# Exploring a minibinder's interface with a DUF2141 protein

The surface covered by this binder was a stretch of β-sheet and its adjoining loops on a DUF2141 domain-containing protein from Pseudomonadota. One target strand offered its backbone for pairing, along with tryptophan, valine and methionine side chains, while arginines and a lysine added positive charge nearby. The binder was an 88-residue miniprotein.

All structures and outcomes described here are a structural model's predictions, plausible but unverified by experiment.

Target sequence: MVGLALAFGGAGTSAAADNIGDLTIHATGFAHAHGHAVAKLFAPGDNVLGPGRWQVGMPIDGGAAVFRFKGLPAGRYAAVVFHDENDNGVIDHGLLGPSEPLGFSGGFVLSLVSGRPDFERLKFDFKPPTQTLELQVR

Starting binder: EEKKKKVRIAVRLYDKNGNELYRMYINDDEEELPIYLPQALDMAEDEAEELNADVVVVIVVASDDDDEEVFKELEKKALKALLLLLKQ

Structure prediction before any mutation:
């Protein structure tokens, strides 16, 4: 049985080790199992249209995938999940919904009215020791 | 006047049939490696247990250039070198 990872000492400023935990993203709505489900996780300051600070990919099972991010400090994050059929799912700046199913944290829904996602629109608070985020890919 | 190096920690998990169960990247400055490498290893260990992985691959690569294609090339070279070592 593995406990929560403690913050390691080093050159950086120590975050409180007791304020870390596990985030689970439960993504649903994948139309088929070809390719991989991918979750990108972003910290404040990251560009949500770019590569994630963390990126996880796994097979789709039963139209769903479960992504686990361990040892995360409490704070704000943003998440994007998509169905990557060929390992090259780049979030397009335009509205190309038919070419790539997407899911966003923060209750964000991509549309002509909402405009482009950014960190502030996607952000959510992560509160240890555990939290599950439900996302629907569409 | 020194340029910061970037690092990528890449994790891949496979079952006994060679099917990929999981992949993960952590991307950050080299100076953050002491923080993120233990995190990546803990995540790899926990996910391997959860997914009943038979093979765990962890690769760390670094470059002055933060170009995605450079990191992909470095990662491929590291994996190829590992596979050559395992051929016996």

In the starting complex, the binder's second strand ran alongside the target's sheet. Binder residues Arg23, Tyr25 and Asn27 made backbone hydrogen bonds with target Gly57, Gln55 and Arg53, respectively. The binder's first helix lay against target Trp54, Phe69 and Lys70.

Each mutant carried one substitution, chosen by a script, and was compared with the incumbent, the best design up to that point.

## 1. E45Q

The calculation was indifferent to E45Q, in the binder's first helix. Neither Glu45 nor the glutamine replacing it made a lasting contact with the target, so removing the charge had no evident interaction to disturb. The starting design remained the incumbent.

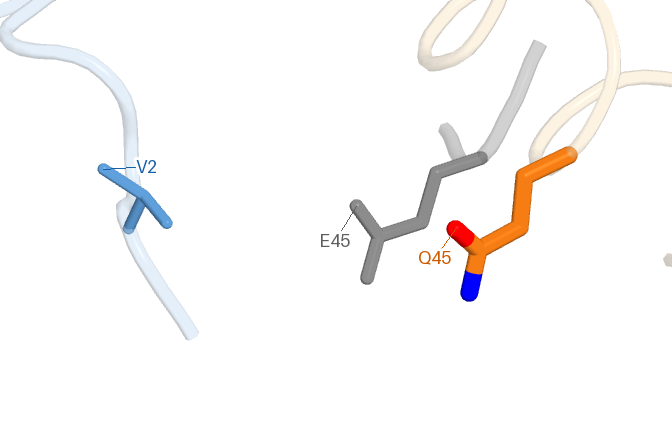
The E45Q site and target Val2, with the old side chain in gray, the new one in orange and the target residue in blue. The close-ups each come from a single predicted structure, whose polar contacts are dashed; the description keeps to bonds found in a majority of the models.

## 2. Y25P

Y25P, in the second strand, was disfavored and discarded. Binder Tyr25 had rested against target Gln55 and paired with its backbone, whereas the mutant could not be placed reliably on the target. Proline lacks a backbone amide hydrogen and restricts the chain's shape, so it probably disrupted the pairing between the strands.

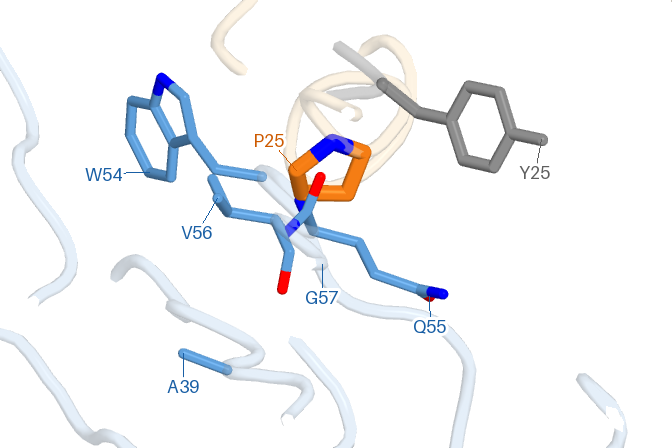
Y25P laid onto the earlier design's pose, with target Ala39 and Trp54 through Gly57.

## 3. E47D

The calculation disfavored E47D, in the first helix, and the incumbent stood. Binder Glu47 had only grazed target Arg68, yet with aspartate the binder's placement became uncertain. Aspartate keeps the charge on a side chain one carbon shorter, so reach may have mattered, although such a faint contact explained little by itself.

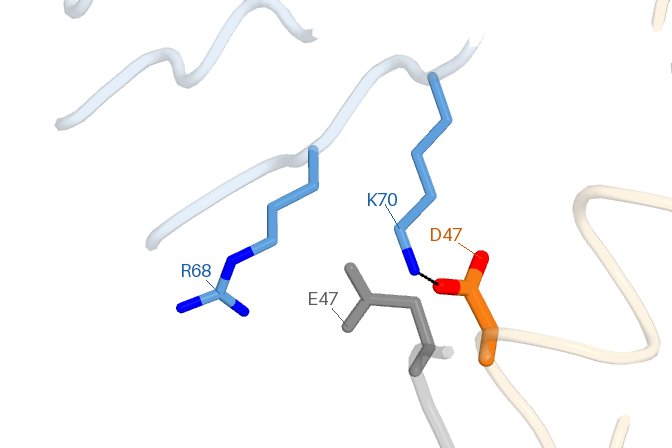
E47D with target Arg68 and Lys70.

## 4. D28N

D28N, in the second strand, was strongly favored by the calculation, and this mutant became the incumbent. Binder Asp28 had formed a salt bridge with target Arg53, while the neutral Asn28 had no persistent partner on the target. Elsewhere, binder Gln39 settled against target Trp54.

These contacts did not readily explain so large a gain. Exposed salt bridges often contribute little because water competes for both charges, and releasing Arg53 may have let the surrounding interface adjust.

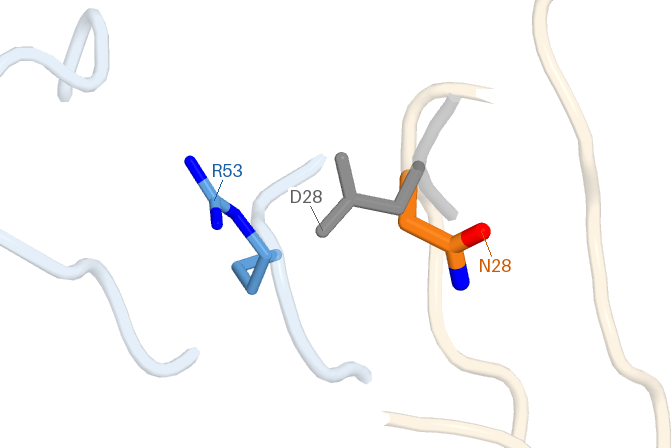
D28N with target Arg53.

## 5. E47N

Against the new incumbent, E47N was disfavored and was not kept. In the Asn28 design, Glu47 on the binder's first helix formed a salt bridge with target Arg68. Asparagine lost that link, and a new hydrogen bond from binder Gln39 to the backbone of target Gly71 evidently did not compensate. Together with E47D, this suggested that the position needed glutamate's length, probably to carry a negative charge within reach of the arginine.

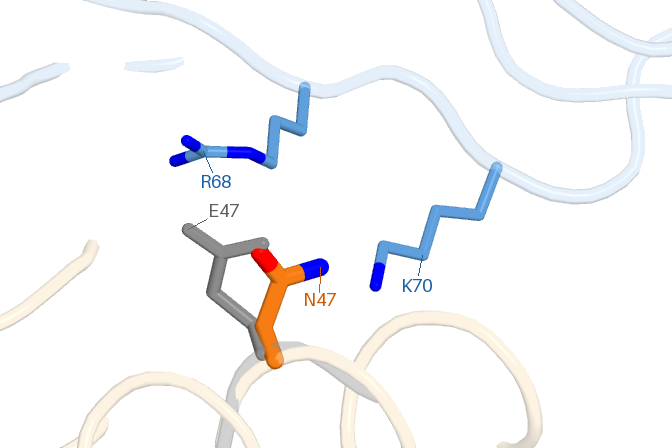
E47N with target Arg68 and Lys70, with the old binder laid onto the new pose.

## 6. E45K

Reversing a charge on the first helix with E45K was neither favored nor disfavored, leaving the incumbent in place. Lys45, like the glutamate before it, did not engage the target in any sustained way. Acidic, neutral and basic side chains had now fared alike here, as would be expected outside the interface.

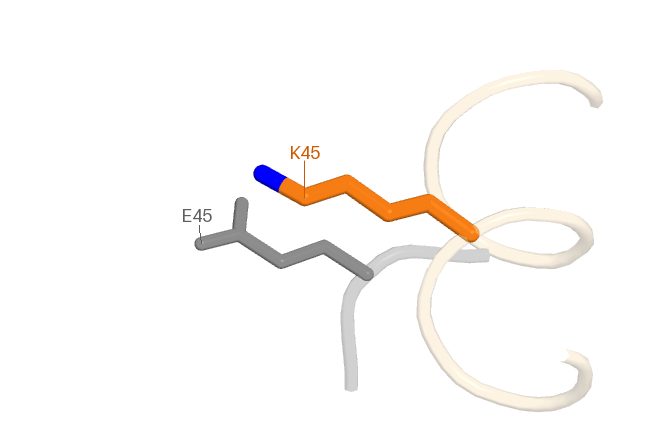
The E45K site, with no target residue close enough to be drawn.

## 7. Y25I

The calculation favored Y25I, which joined D28N in the incumbent. Ile25 preserved the binder strand's backbone pairing with target Gln55 and still lay against that residue. Tyrosine's additional hydrogen bond to Gln55 disappeared, as did the packing between binder Gln39 and target Trp54.

Since no contact was gained, the benefit may have come from the strand itself. Isoleucine branches at its β-carbon and suits an extended backbone, so it could have supported the pairing that proline appeared to disrupt.

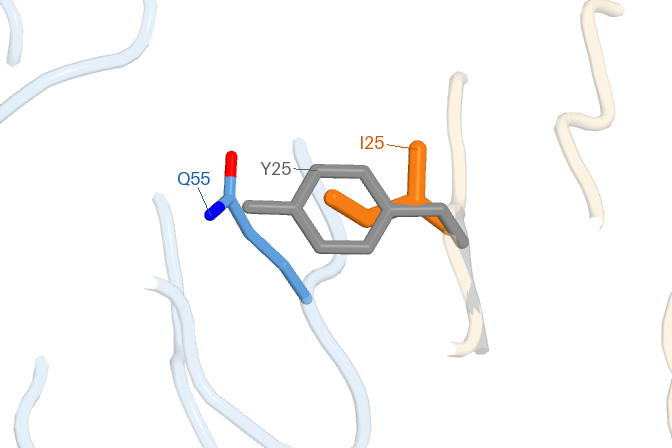
Y25I with target Gln55, with the old binder laid onto the new pose.

## 8. E20Q

E20Q, in a binder loop, made no appreciable difference to the calculation and was not adopted. Glu20 had brushed target His36 and Pro59, and glutamine held no regular contact with either. Those glancing encounters at the rim of the interface apparently counted for little.

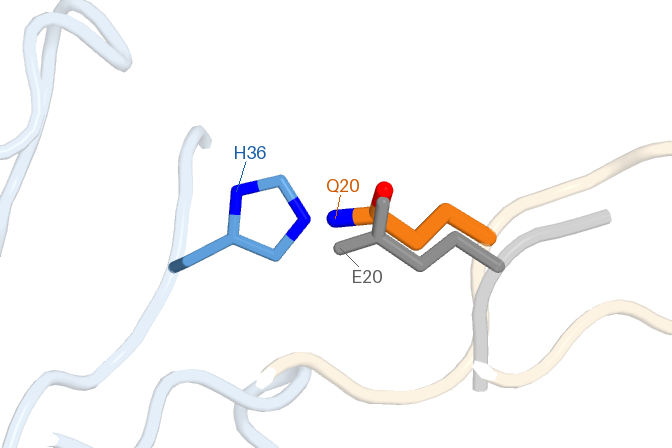
E20Q with target His36.

## 9. R23E

The second-strand substitution R23E was disfavored, so arginine stayed. Binder Arg23 had both paired with the backbone of target Gly57 and lain against it. Glutamate retained the hydrogen bonding but lost the packing, and binder Ile25 also lost its packing against target Gln55. Glycine leaves an open patch on a sheet, which arginine's long side chain may have covered better than glutamate could.

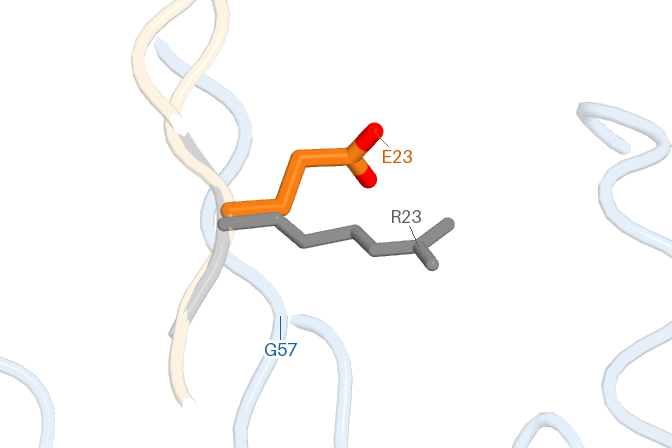
R23E with target Gly57.

## 10. Y36D

Y36D, in the first helix, was heavily disfavored by the calculation and rejected. Binder Tyr36 had leaned on target Trp54 and hydrogen-bonded to target Arg53. Aspartate maintained neither interaction, the binder shifted on the target, and binder Gln39 lost its hydrogen bond to Trp54.

An acid might seem a natural partner for the nearby arginine. However, a short, charged side chain was probably a poor substitute for an aromatic ring beside tryptophan's broad, largely nonpolar surface.

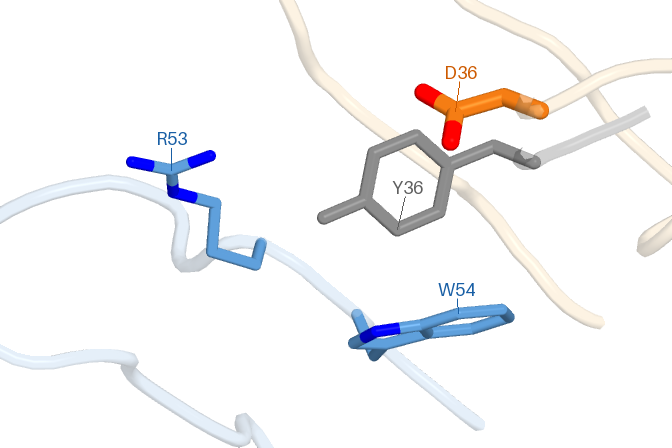
Y36D with target Arg53 and Trp54.

## 11. M43S

The calculation strongly disfavored M43S, farther along the same helix, and methionine was retained. Binder Met43 had nestled against target Phe69 and Lys70, while serine only just reached Lys70. Binder Gln39 gained a hydrogen bond to the backbone of target Gly71, but the likely deciding factor was lost nonpolar contact. Methionine is long and flexible enough to mold itself to a surface, which small, polar serine cannot do.

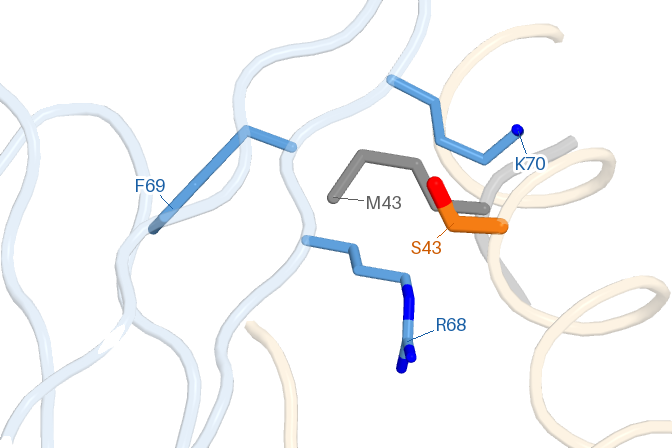
M43S with target Arg68, Phe69 and Lys70.

## 12. D46Q

With D46Q, the first helix lost a negative charge, and the mutant was disfavored. Binder Asp46 had both lain against target Lys70 and formed a salt bridge with it. Glutamine kept the close contact but could not supply the ion pair, which pointed to charge as the useful feature here, in contrast to position 28. The incumbent kept its aspartate.

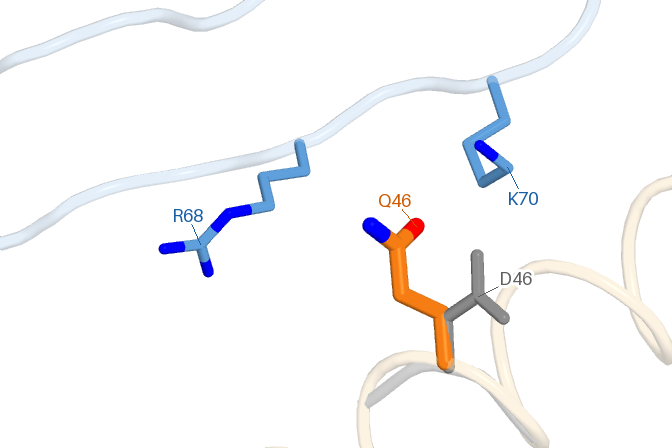
D46Q with target Arg68 and Lys70.

## 13. I26F

I26F, in the second strand, was disfavored by a wide margin and dropped. Binder Ile26 had sat against target Trp54, but no dependable arrangement of the complex emerged with phenylalanine. Both residues are hydrophobic, so size or shape was the more likely problem. The rigid ring may not have fitted beside a tryptophan already contacted by binder Tyr36 and Gln39.

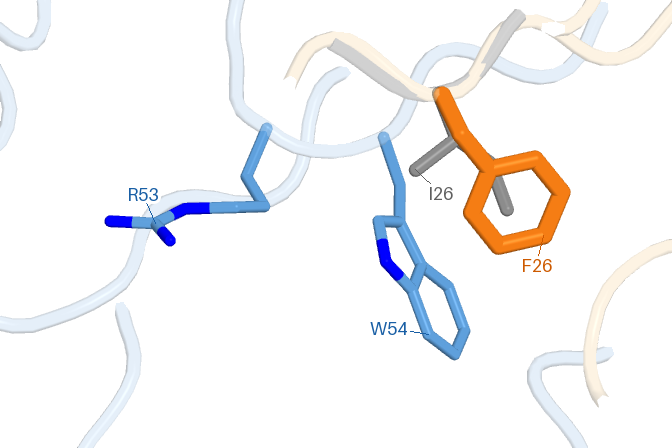
I26F with target Arg53 and Trp54.

## 14. E32N

The calculation sharply disfavored E32N, in the first helix, and the incumbent was unchanged. Binder Glu32 had made only marginal contact with target Arg53, and asparagine made none that persisted.

The larger changes were elsewhere. Binder Tyr36 and Gln39 lost their hydrogen bonds to target Arg53 and Trp54, respectively, and binder Ile25 lost its packing against target Gln55, although Gln39 gained a bond to the backbone of target Gly71. Glu32 may have helped organize this region, perhaps by attracting Arg53 or because glutamate suits a helix better than asparagine does.

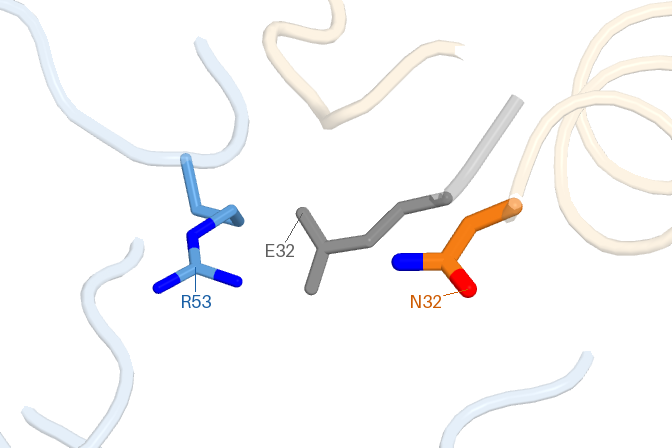
E32N with target Arg53.

## 15. F71K

F71K, in the binder's second helix, was disfavored and set aside. Neither phenylalanine nor lysine had a stable contact with the target, so the interface offered no explanation. One possibility was that exchanging a large hydrophobic residue for a charged one unsettled the binder's own fold.

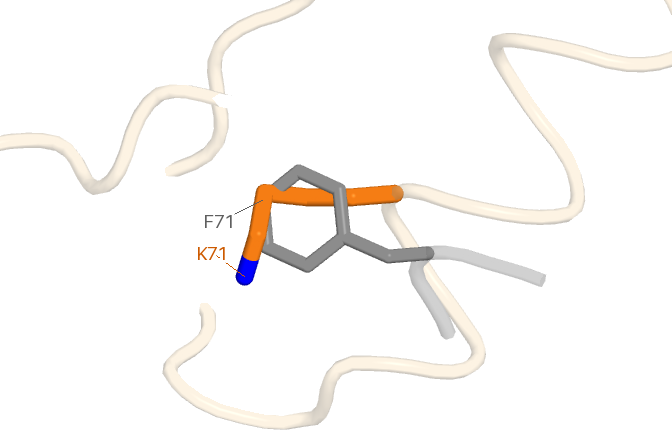
The F71K site, with no target residue near enough to be drawn.

## 16. V58I

The calculation showed no real preference for or against V58I, in the binder's third strand, and valine stayed. Neither side chain was in consistent contact with the target. Both are β-branched and hydrophobic, and the binder apparently accommodated the extra carbon without benefiting from it.

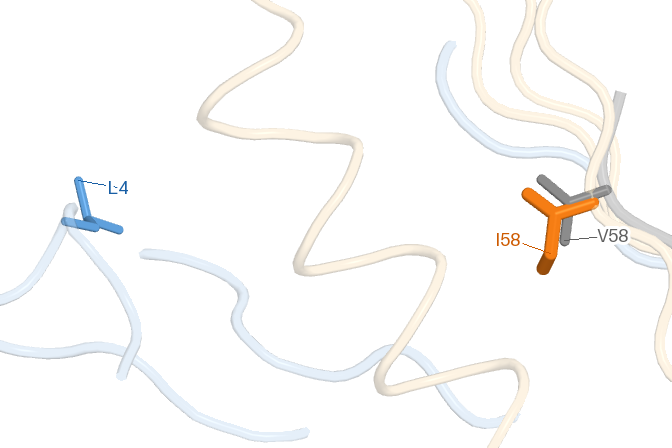
V58I with target Leu4.

## 17. N27F

N27F, in the second strand, was disfavored by the calculation and was not carried forward. Binder Asn27 had paired with the backbone of target Arg53 while its side chain hydrogen-bonded to the backbone of target Gly52. Phenylalanine kept the pairing, added a bond from its own backbone to Arg53 and rested on target Pro51, but lost the link to Gly52.

The binder also shifted. Its Glu32 formed a salt bridge with target Arg53, and its Tyr36 and Gln39 pressed against target Arg53 and Trp54, respectively, while its Ile25 lost packing against target Gln55. The new contacts did not add up to a better design, perhaps because asparagine's bond to Gly52 had helped hold the strand in a more suitable position.

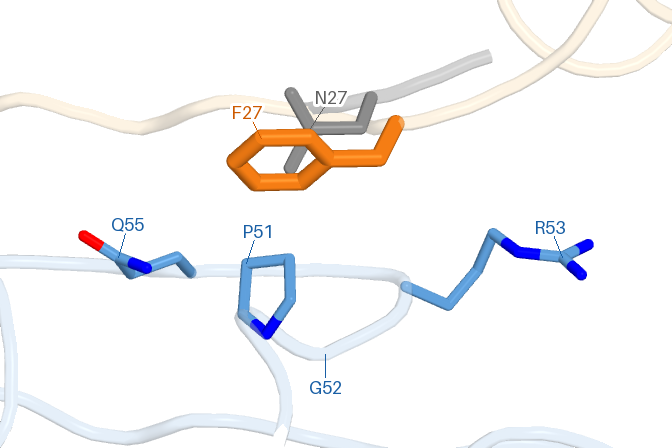
N27F with target Pro51, Gly52, Arg53 and Gln55.

## The resulting design

The best design carried D28N and Y25I. It was strongly favored over the starting binder, and its interface was predicted with confidence.

Final binder: EEKKKKVRIAVRLYDKNGNELYRMIINNDEEELPIYLPQALDMAEDEAEELNADVVVVIVVASDDDDEEVFKELEKKALKALLLLLKQ

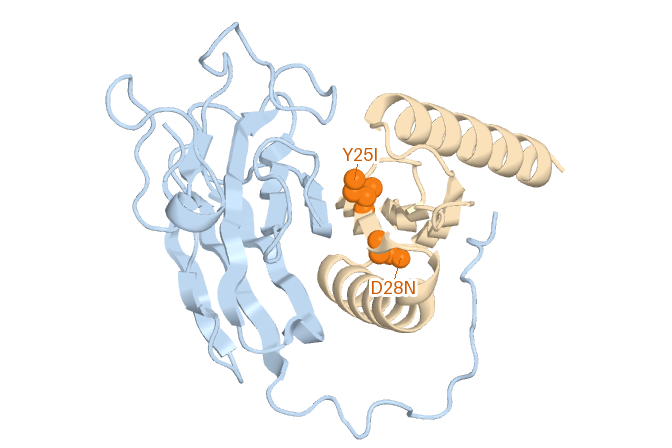
The whole final complex, with the target in pale blue, the binder in pale orange and the side chains changed by D28N and Y25I as orange spheres.

## What this target wants from a binder

The predictions favored a binder strand paired with target Gly57, Gln55 and Arg53 through binder positions 23, 25 and 27. Among the side chains tried, they preferred a long arginine at 23, a β-branched isoleucine at 25 and a hydrogen-bonding asparagine at 27, followed by neutral asparagine over aspartate at 28. Binder Tyr22 and Met24 covered the nonpolar patch around target Val56, although neither was varied.

Around target Trp54, the favored arrangement had a compact hydrophobic Ile26 and an aromatic Tyr36 on the binder, with the untested Gln39 contributing hydrogen bonds. Farther along the binder helix, a long nonpolar Met43 suited target Phe69 and Lys70. Acids were preferred where that helix approached the target's basic residues: binder Glu32 near Arg53, Asp46 against Lys70 and Glu47 reaching Arg68.

The predictions argued against proline in the pairing strand, glutamate at binder position 23, phenylalanine at 26 or 27, small polar residues at 36 or 43, and shortening Glu47 or replacing those helix acids with amides. Away from the main contacts, binder positions 20, 45 and 58 tolerated the substitutions tried, whereas position 71 fared better with its hydrophobic phenylalanine than with lysine.